The target is a bacterial response regulator transcription factor from Pseudomonadota, possibly a single domain of the full protein. Its site is a helical face beside a stretch of β-strand, and the binder is a nanobody. The structures are modeled and every effect on binding is computed from them, without experimental testing.

Target sequence: MLRILLVEDEPDIAFVASVALEDAGYHVTLASDGKEGLEMALQDQPELVLTDFMMPRLTGLEMIARLRDAGFHNPVVLATSVPEVSLPPLRPHYDAYLAKPYSIAQLLCTVGAFHVPPDVRSP

Starting nanobody, numbered sequentially rather than by an antibody scheme: QVQLQESGGGLVQAGGSLRLSCAASGTIFPDSYMGWYRQAPGKEREFVAAINSGGYAGYADSVKGRFTISRDNAKNTVYLQMNSLKPEDTAVYYCAVLERKSRRGSNKTYWGQGTQVTVSS

On the target, one helix presents nonpolar Pro11, Phe15, Val16 and Val19 among polar Asp12, Ser18, Glu22 and Asp23. The strand runs from His27 to Ala31, and another helix carries acidic Glu36 and Asp44. The nanobody covers the first helix with its framework and all three CDR loops, while CDR3 also reaches the strand and the acidic pair. Each variant is compared with the parent, the best design up to that point.

The first variant changes tyrosine 33 to isoleucine in CDR1 and asparagine 107 to valine in CDR3. Tyr33 rests on the target's Pro11, Phe15 and Leu30. Asn107 pairs its backbone with Val28, lies against Val28 and Thr29, and hydrogen-bonds to the Leu30 backbone. Computed binding goes up, and both substitutions are carried forward.

Ile33 keeps Pro11 and Phe15, while Val107 retains the backbone pairing and packs against Val28 and Leu30. Elsewhere in the binder, Gly105 gains a backbone bond with Leu30, Asn52 meets Pro11 and Thr109 meets Val19, although Arg100 loses its packing on Leu30. Valine favors extended backbones and may suit this pairing with a strand, but neither substitution can be credited alone.

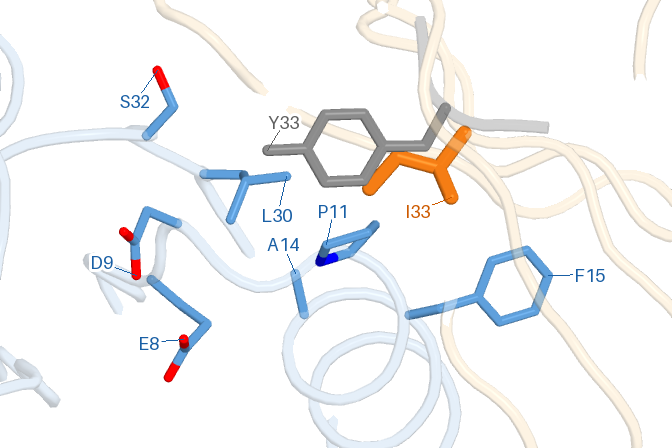
Tyrosine 33 to isoleucine near Pro11, Phe15 and Leu30, with the old side chain gray, the new one orange and target residues blue. Here and below, any dashes link polar atoms that lie close in one sampled model; the text counts only contacts that most of the models share.

In CDR2, where the parent only grazes the target's Asp12, a variant changes glycine 58 to asparagine. This is expected to hurt binding greatly. Asn58 packs against Pro11 and Asp12 and hydrogen-bonds to the Asp12 backbone, but the binder's Tyr37 loses Val19 and its Asn52 loses Pro11. Making room for a side chain may disturb the fit elsewhere.

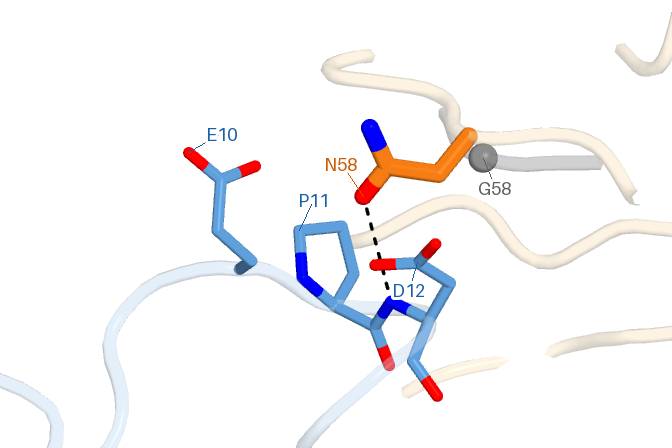
Glycine 58 to asparagine beside the target's Glu10, Pro11 and Asp12.

Another variant changes glycine 58 to serine, a smaller addition next to Asp12. Computed binding falls sharply. Ser58 lies against Asp12, while the binder's distant Ser106 loses a hydrogen bond to His27. Since even serine is costly, the position may need glycine's lack of bulk or its backbone freedom.

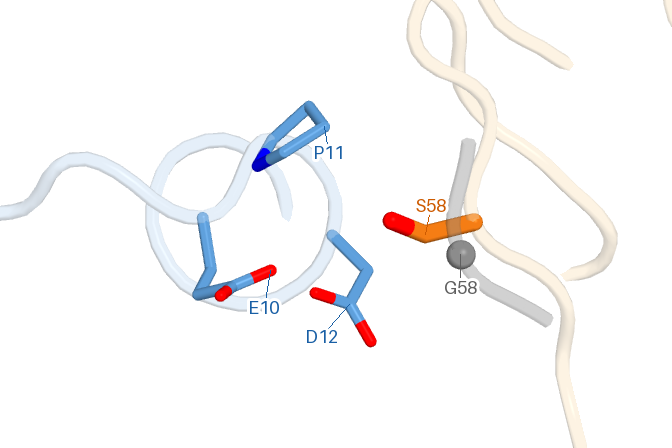
Glycine 58 to serine, shown with the target's Glu10, Pro11 and Asp12.

In CDR1, glycine 35 to lysine replaces a residue that makes only slight contact with the target's Phe15. The substitution is expected to hurt badly, and the model finds no reliable binding arrangement. The glycine probably leaves space for the aromatic ring, which a long, charged side chain would crowd.

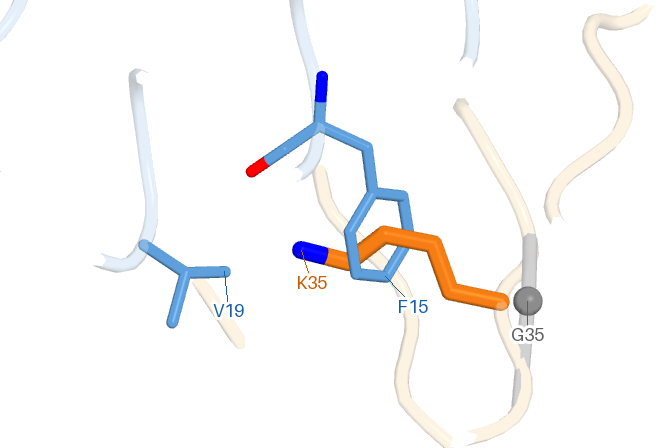
Glycine 35 to lysine, overlaid on the parent's pose near the target's Phe15 and Val19.

The next variant combines glycine 35 to aspartate, beside the target's Phe15, with valine 107 to arginine, at the contact with Val28 and Leu30. Computed binding drops steeply, and the nanobody's placement becomes uncertain. Both substitutions bring charge to nonpolar surfaces. The lysine result makes position 35 a plausible cause, but the arginine's share is unknown.

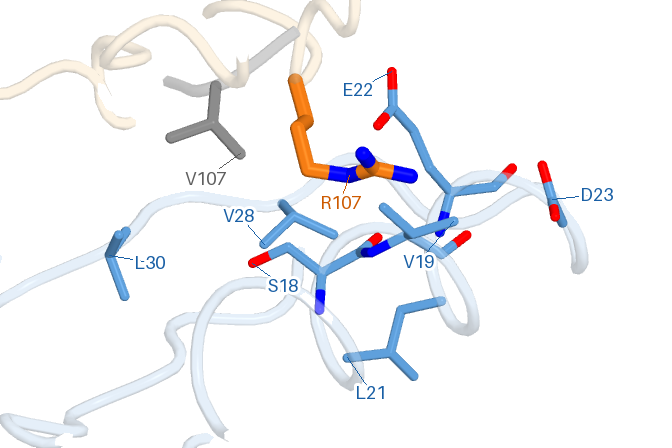
Valine 107 to arginine, overlaid on the parent's pose near the target's Glu22, Val28 and Leu30.

Asparagine 52 to glutamate in CDR2 is paired with leucine 98 to asparagine in CDR3. In the parent, Asn52 touches the target's Pro11, and Leu98 touches Phe15 and Ser18. Computed binding is about level, so the parent stays. Glu52 still meets Pro11, and Asn98 keeps Phe15 while giving up Ser18. Both positions seem to tolerate these polar residues, unless opposing effects cancel.

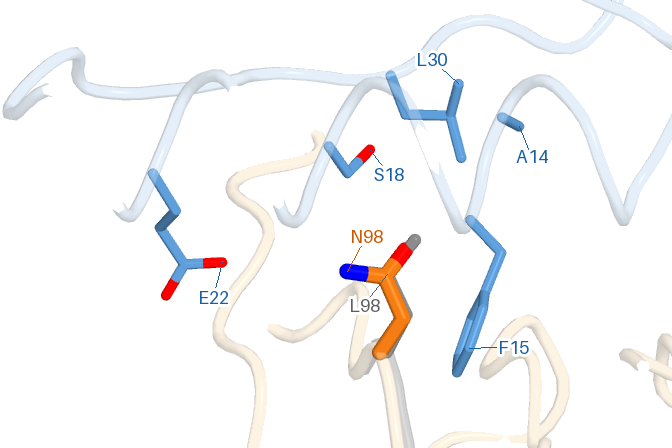
Leucine 98 to asparagine near the target's Phe15 and Ser18.

Tyrosine 56 to serine removes a CDR2 ring that scarcely reaches the target's Pro11. The substitution is expected to help, and this variant becomes the parent. Despite its smaller size, Ser56 packs against Pro11. A compact side chain may let the loop settle closer to the proline.

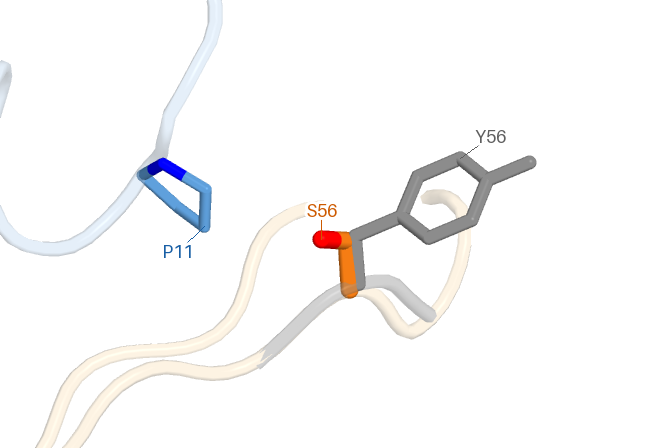
Tyrosine 56 to serine beside the target's Pro11.

In CDR3, threonine 109 to histidine alters a residue that rests on the target's Val19 and hydrogen-bonds to Glu22 through both backbone and side chain. Computed binding goes down by a wide margin. His109 packs against Ser18, Val19 and Glu22 and hydrogen-bonds to Ser18 and Glu22, but the backbone bond to Glu22 disappears, as does the bond from the binder's Ser106 to His27. The larger ring may push CDR3 out of its preferred position.

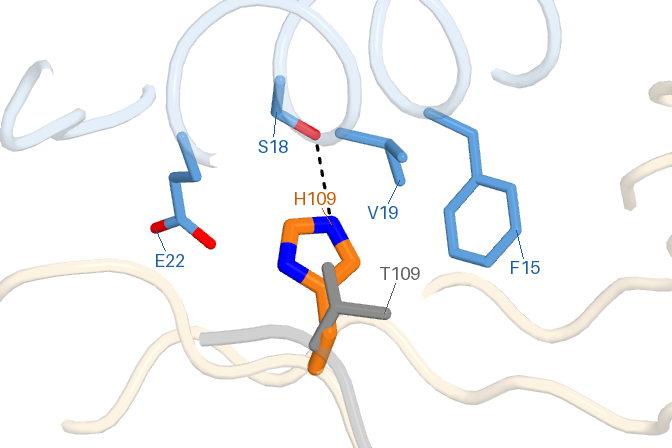
Threonine 109 to histidine among the target's Phe15, Ser18, Val19 and Glu22.

Glycine 58 to leucine and tyrosine 59 to histidine together change CDR2 neighbors that both skim the target's Asp12. The pair is expected to hurt severely, and no dependable pose emerges. This fits the earlier intolerance of side chains at position 58, leaving the histidine's own effect unresolved.

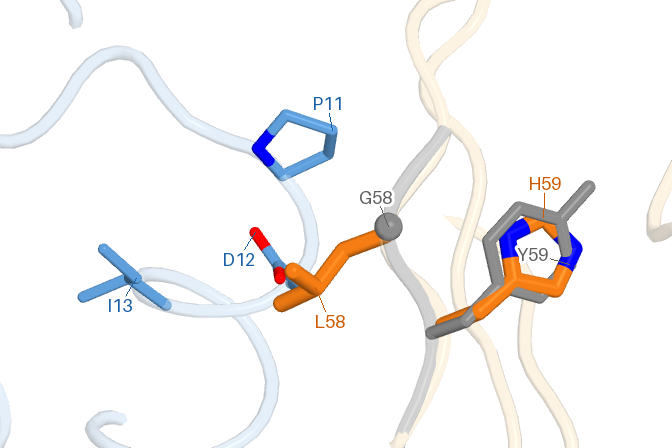
Glycine 58 to leucine and tyrosine 59 to histidine, overlaid on the parent's pose near the target's Pro11, Asp12 and Ile13.

A further variant changes phenylalanine 29 to serine in CDR1 and arginine 103 to proline in CDR3. Neither original residue touches the target consistently. Computed binding rises, and both substitutions pass into the new parent. The replacements also lack steady contacts, so the interface does not explain the gain. Proline might usefully stiffen CDR3, but the serine could equally be responsible.

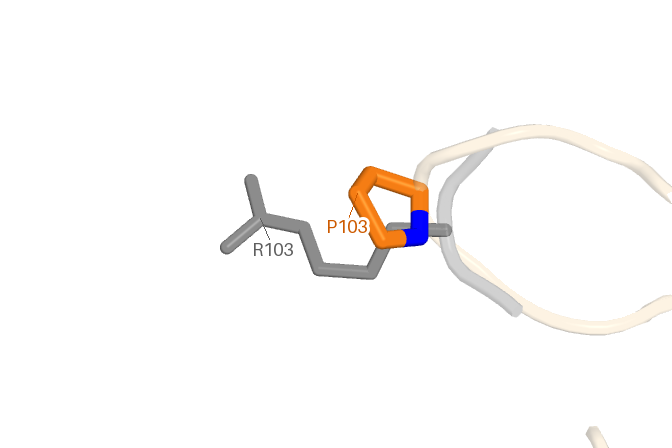
Arginine 103 to proline, with no target residue close enough to be drawn.

Arginine 100 to lysine and arginine 104 to lysine both preserve positive charge in CDR3. In this parent, Arg100 packs on the target's Leu30, hydrogen-bonds to its backbone and forms a salt bridge with Glu36, while Arg104 forms one with Asp44. Computed binding hardly moves, and the arginines remain. Lys100 keeps the hydrogen bond and salt bridge without the packing, whereas Lys104 only brushes Thr29, Met40 and Asp44. The Asp44 bridge thus appears to contribute little, perhaps because water competes for it.

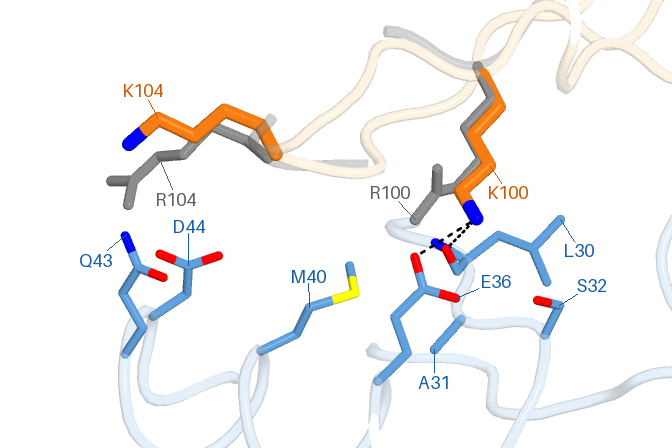
Arginine 100 to lysine and arginine 104 to lysine near the target's Leu30, Glu36, Met40 and Asp44.

Alanine 50 to leucine in CDR2 accompanies leucine 98 to isoleucine in CDR3. Both original residues lie against the target's Phe15, and Leu98 also meets Ser18. Computed binding declines sharply, with no trustworthy arrangement of the complex. Leucine may overfill the space that alanine leaves beside the ring, although isoleucine's different branching could also interfere.

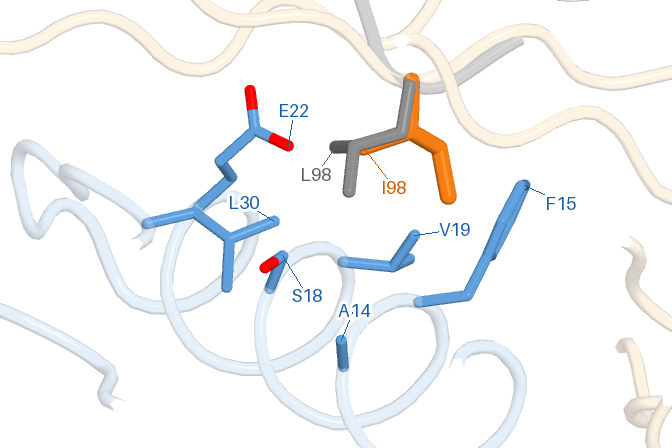
Leucine 98 to isoleucine, overlaid on the parent's pose near the target's Phe15 and Ser18.

Alanine 50 to tyrosine and serine 56 to phenylalanine put aromatic rings at the CDR2 contacts with the target's Phe15 and Pro11, respectively. The combination is expected to hurt a great deal, and the model cannot place the binder with confidence. Crowding is plausible at either position: the other variant enlarging Ala50 also fared poorly, and serine was preferred to an aromatic residue at 56.

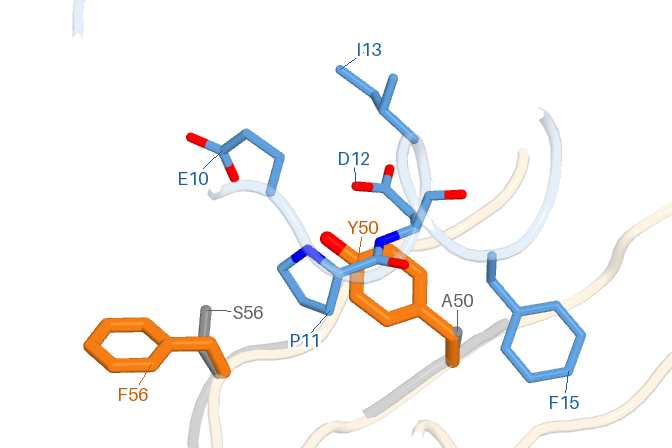
Alanine 50 to tyrosine and serine 56 to phenylalanine, overlaid on the parent's pose near the target's Pro11, Asp12 and Phe15.

Glycine 58 to aspartate, next to the target's Asp12, is combined with valine 107 to isoleucine, against Val28 and Leu30. Computed binding goes far down, and the pose is unreliable. Aspartate adds a side chain where none has been tolerated, and may also repel Asp12. That could account for the loss, so the result says little about isoleucine at 107.

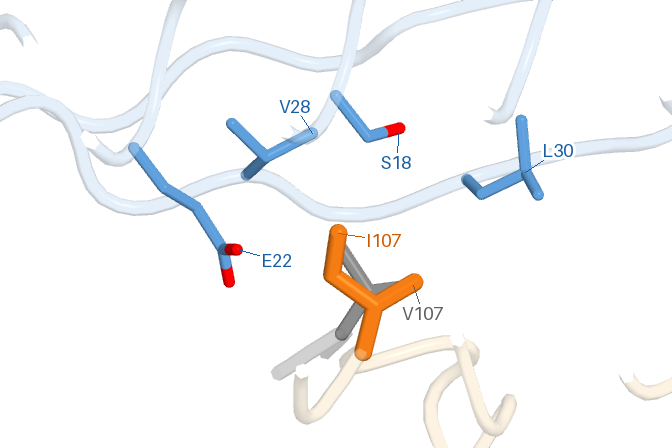
Valine 107 to isoleucine near the target's Val28 and Leu30.

Asparagine 52 to aspartate introduces a negative charge at a CDR2 contact with the target's Pro11. Computed binding is essentially unchanged, and the parent is retained. Asp52 packs against the proline, as asparagine and glutamate do, suggesting that this contact depends little on charge.

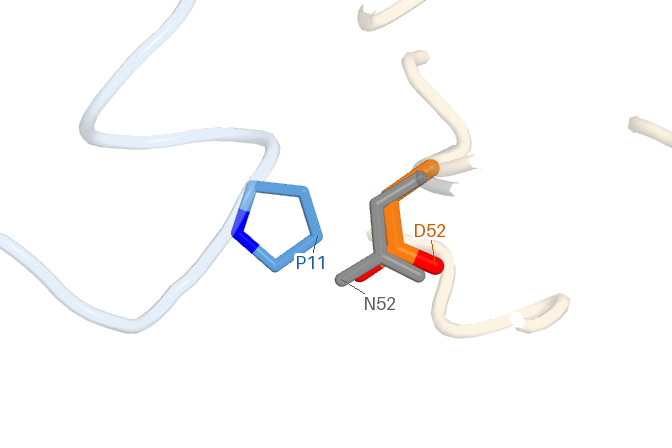
Asparagine 52 to aspartate beside the target's Pro11.

The best design overall carries Ser29, Ile33, Ser56, Pro103 and Val107. Its predicted binding is far better than that of the starting nanobody, and its interface is modeled with confidence.

Final sequence: QVQLQESGGGLVQAGGSLRLSCAASGTISPDSIMGWYRQAPGKEREFVAAINSGGSAGYADSVKGRFTISRDNAKNTVYLQMNSLKPEDTAVYYCAVLERKSPRGSVKTYWGQGTQVTVSS

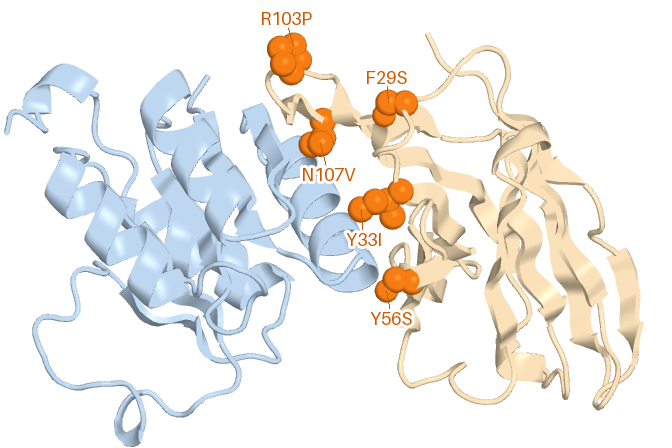
The final complex, with the target pale blue, the binder pale orange and side chains that differ from the start shown as orange spheres.

Against this target, the predictions favor a close, largely nonpolar fit around the first helix. The binder's Ile33, Tyr37, Ala50, Ala96 and Leu98 surround Phe15, while Phe47 covers Asp12 and Val16, and Tyr37 and Trp111 meet Val19. Small residues matter here: glycine at 35 and 58, serine at 56 and probably alanine at 50. Position 52 accepts either an amide or an acid beside Pro11.

Along the target's strand, the favored CDR3 pairs its backbone through Gly105 and Val107, with the valine against Val28 and Leu30 and Ser106 bonding to His27. Compact Thr109 holds Glu22. Basic residues complement the target's acids, with arginine or lysine at 100 facing Glu36 and framework Arg45 facing Asp23, while Arg104's bridge to Asp44 appears dispensable. The models argue against charge at 35, any of the tested side chains at 58, histidine at 109 and probably bulk at 50. Added local contacts are no advantage in these predictions when they come at the expense of the wider fit.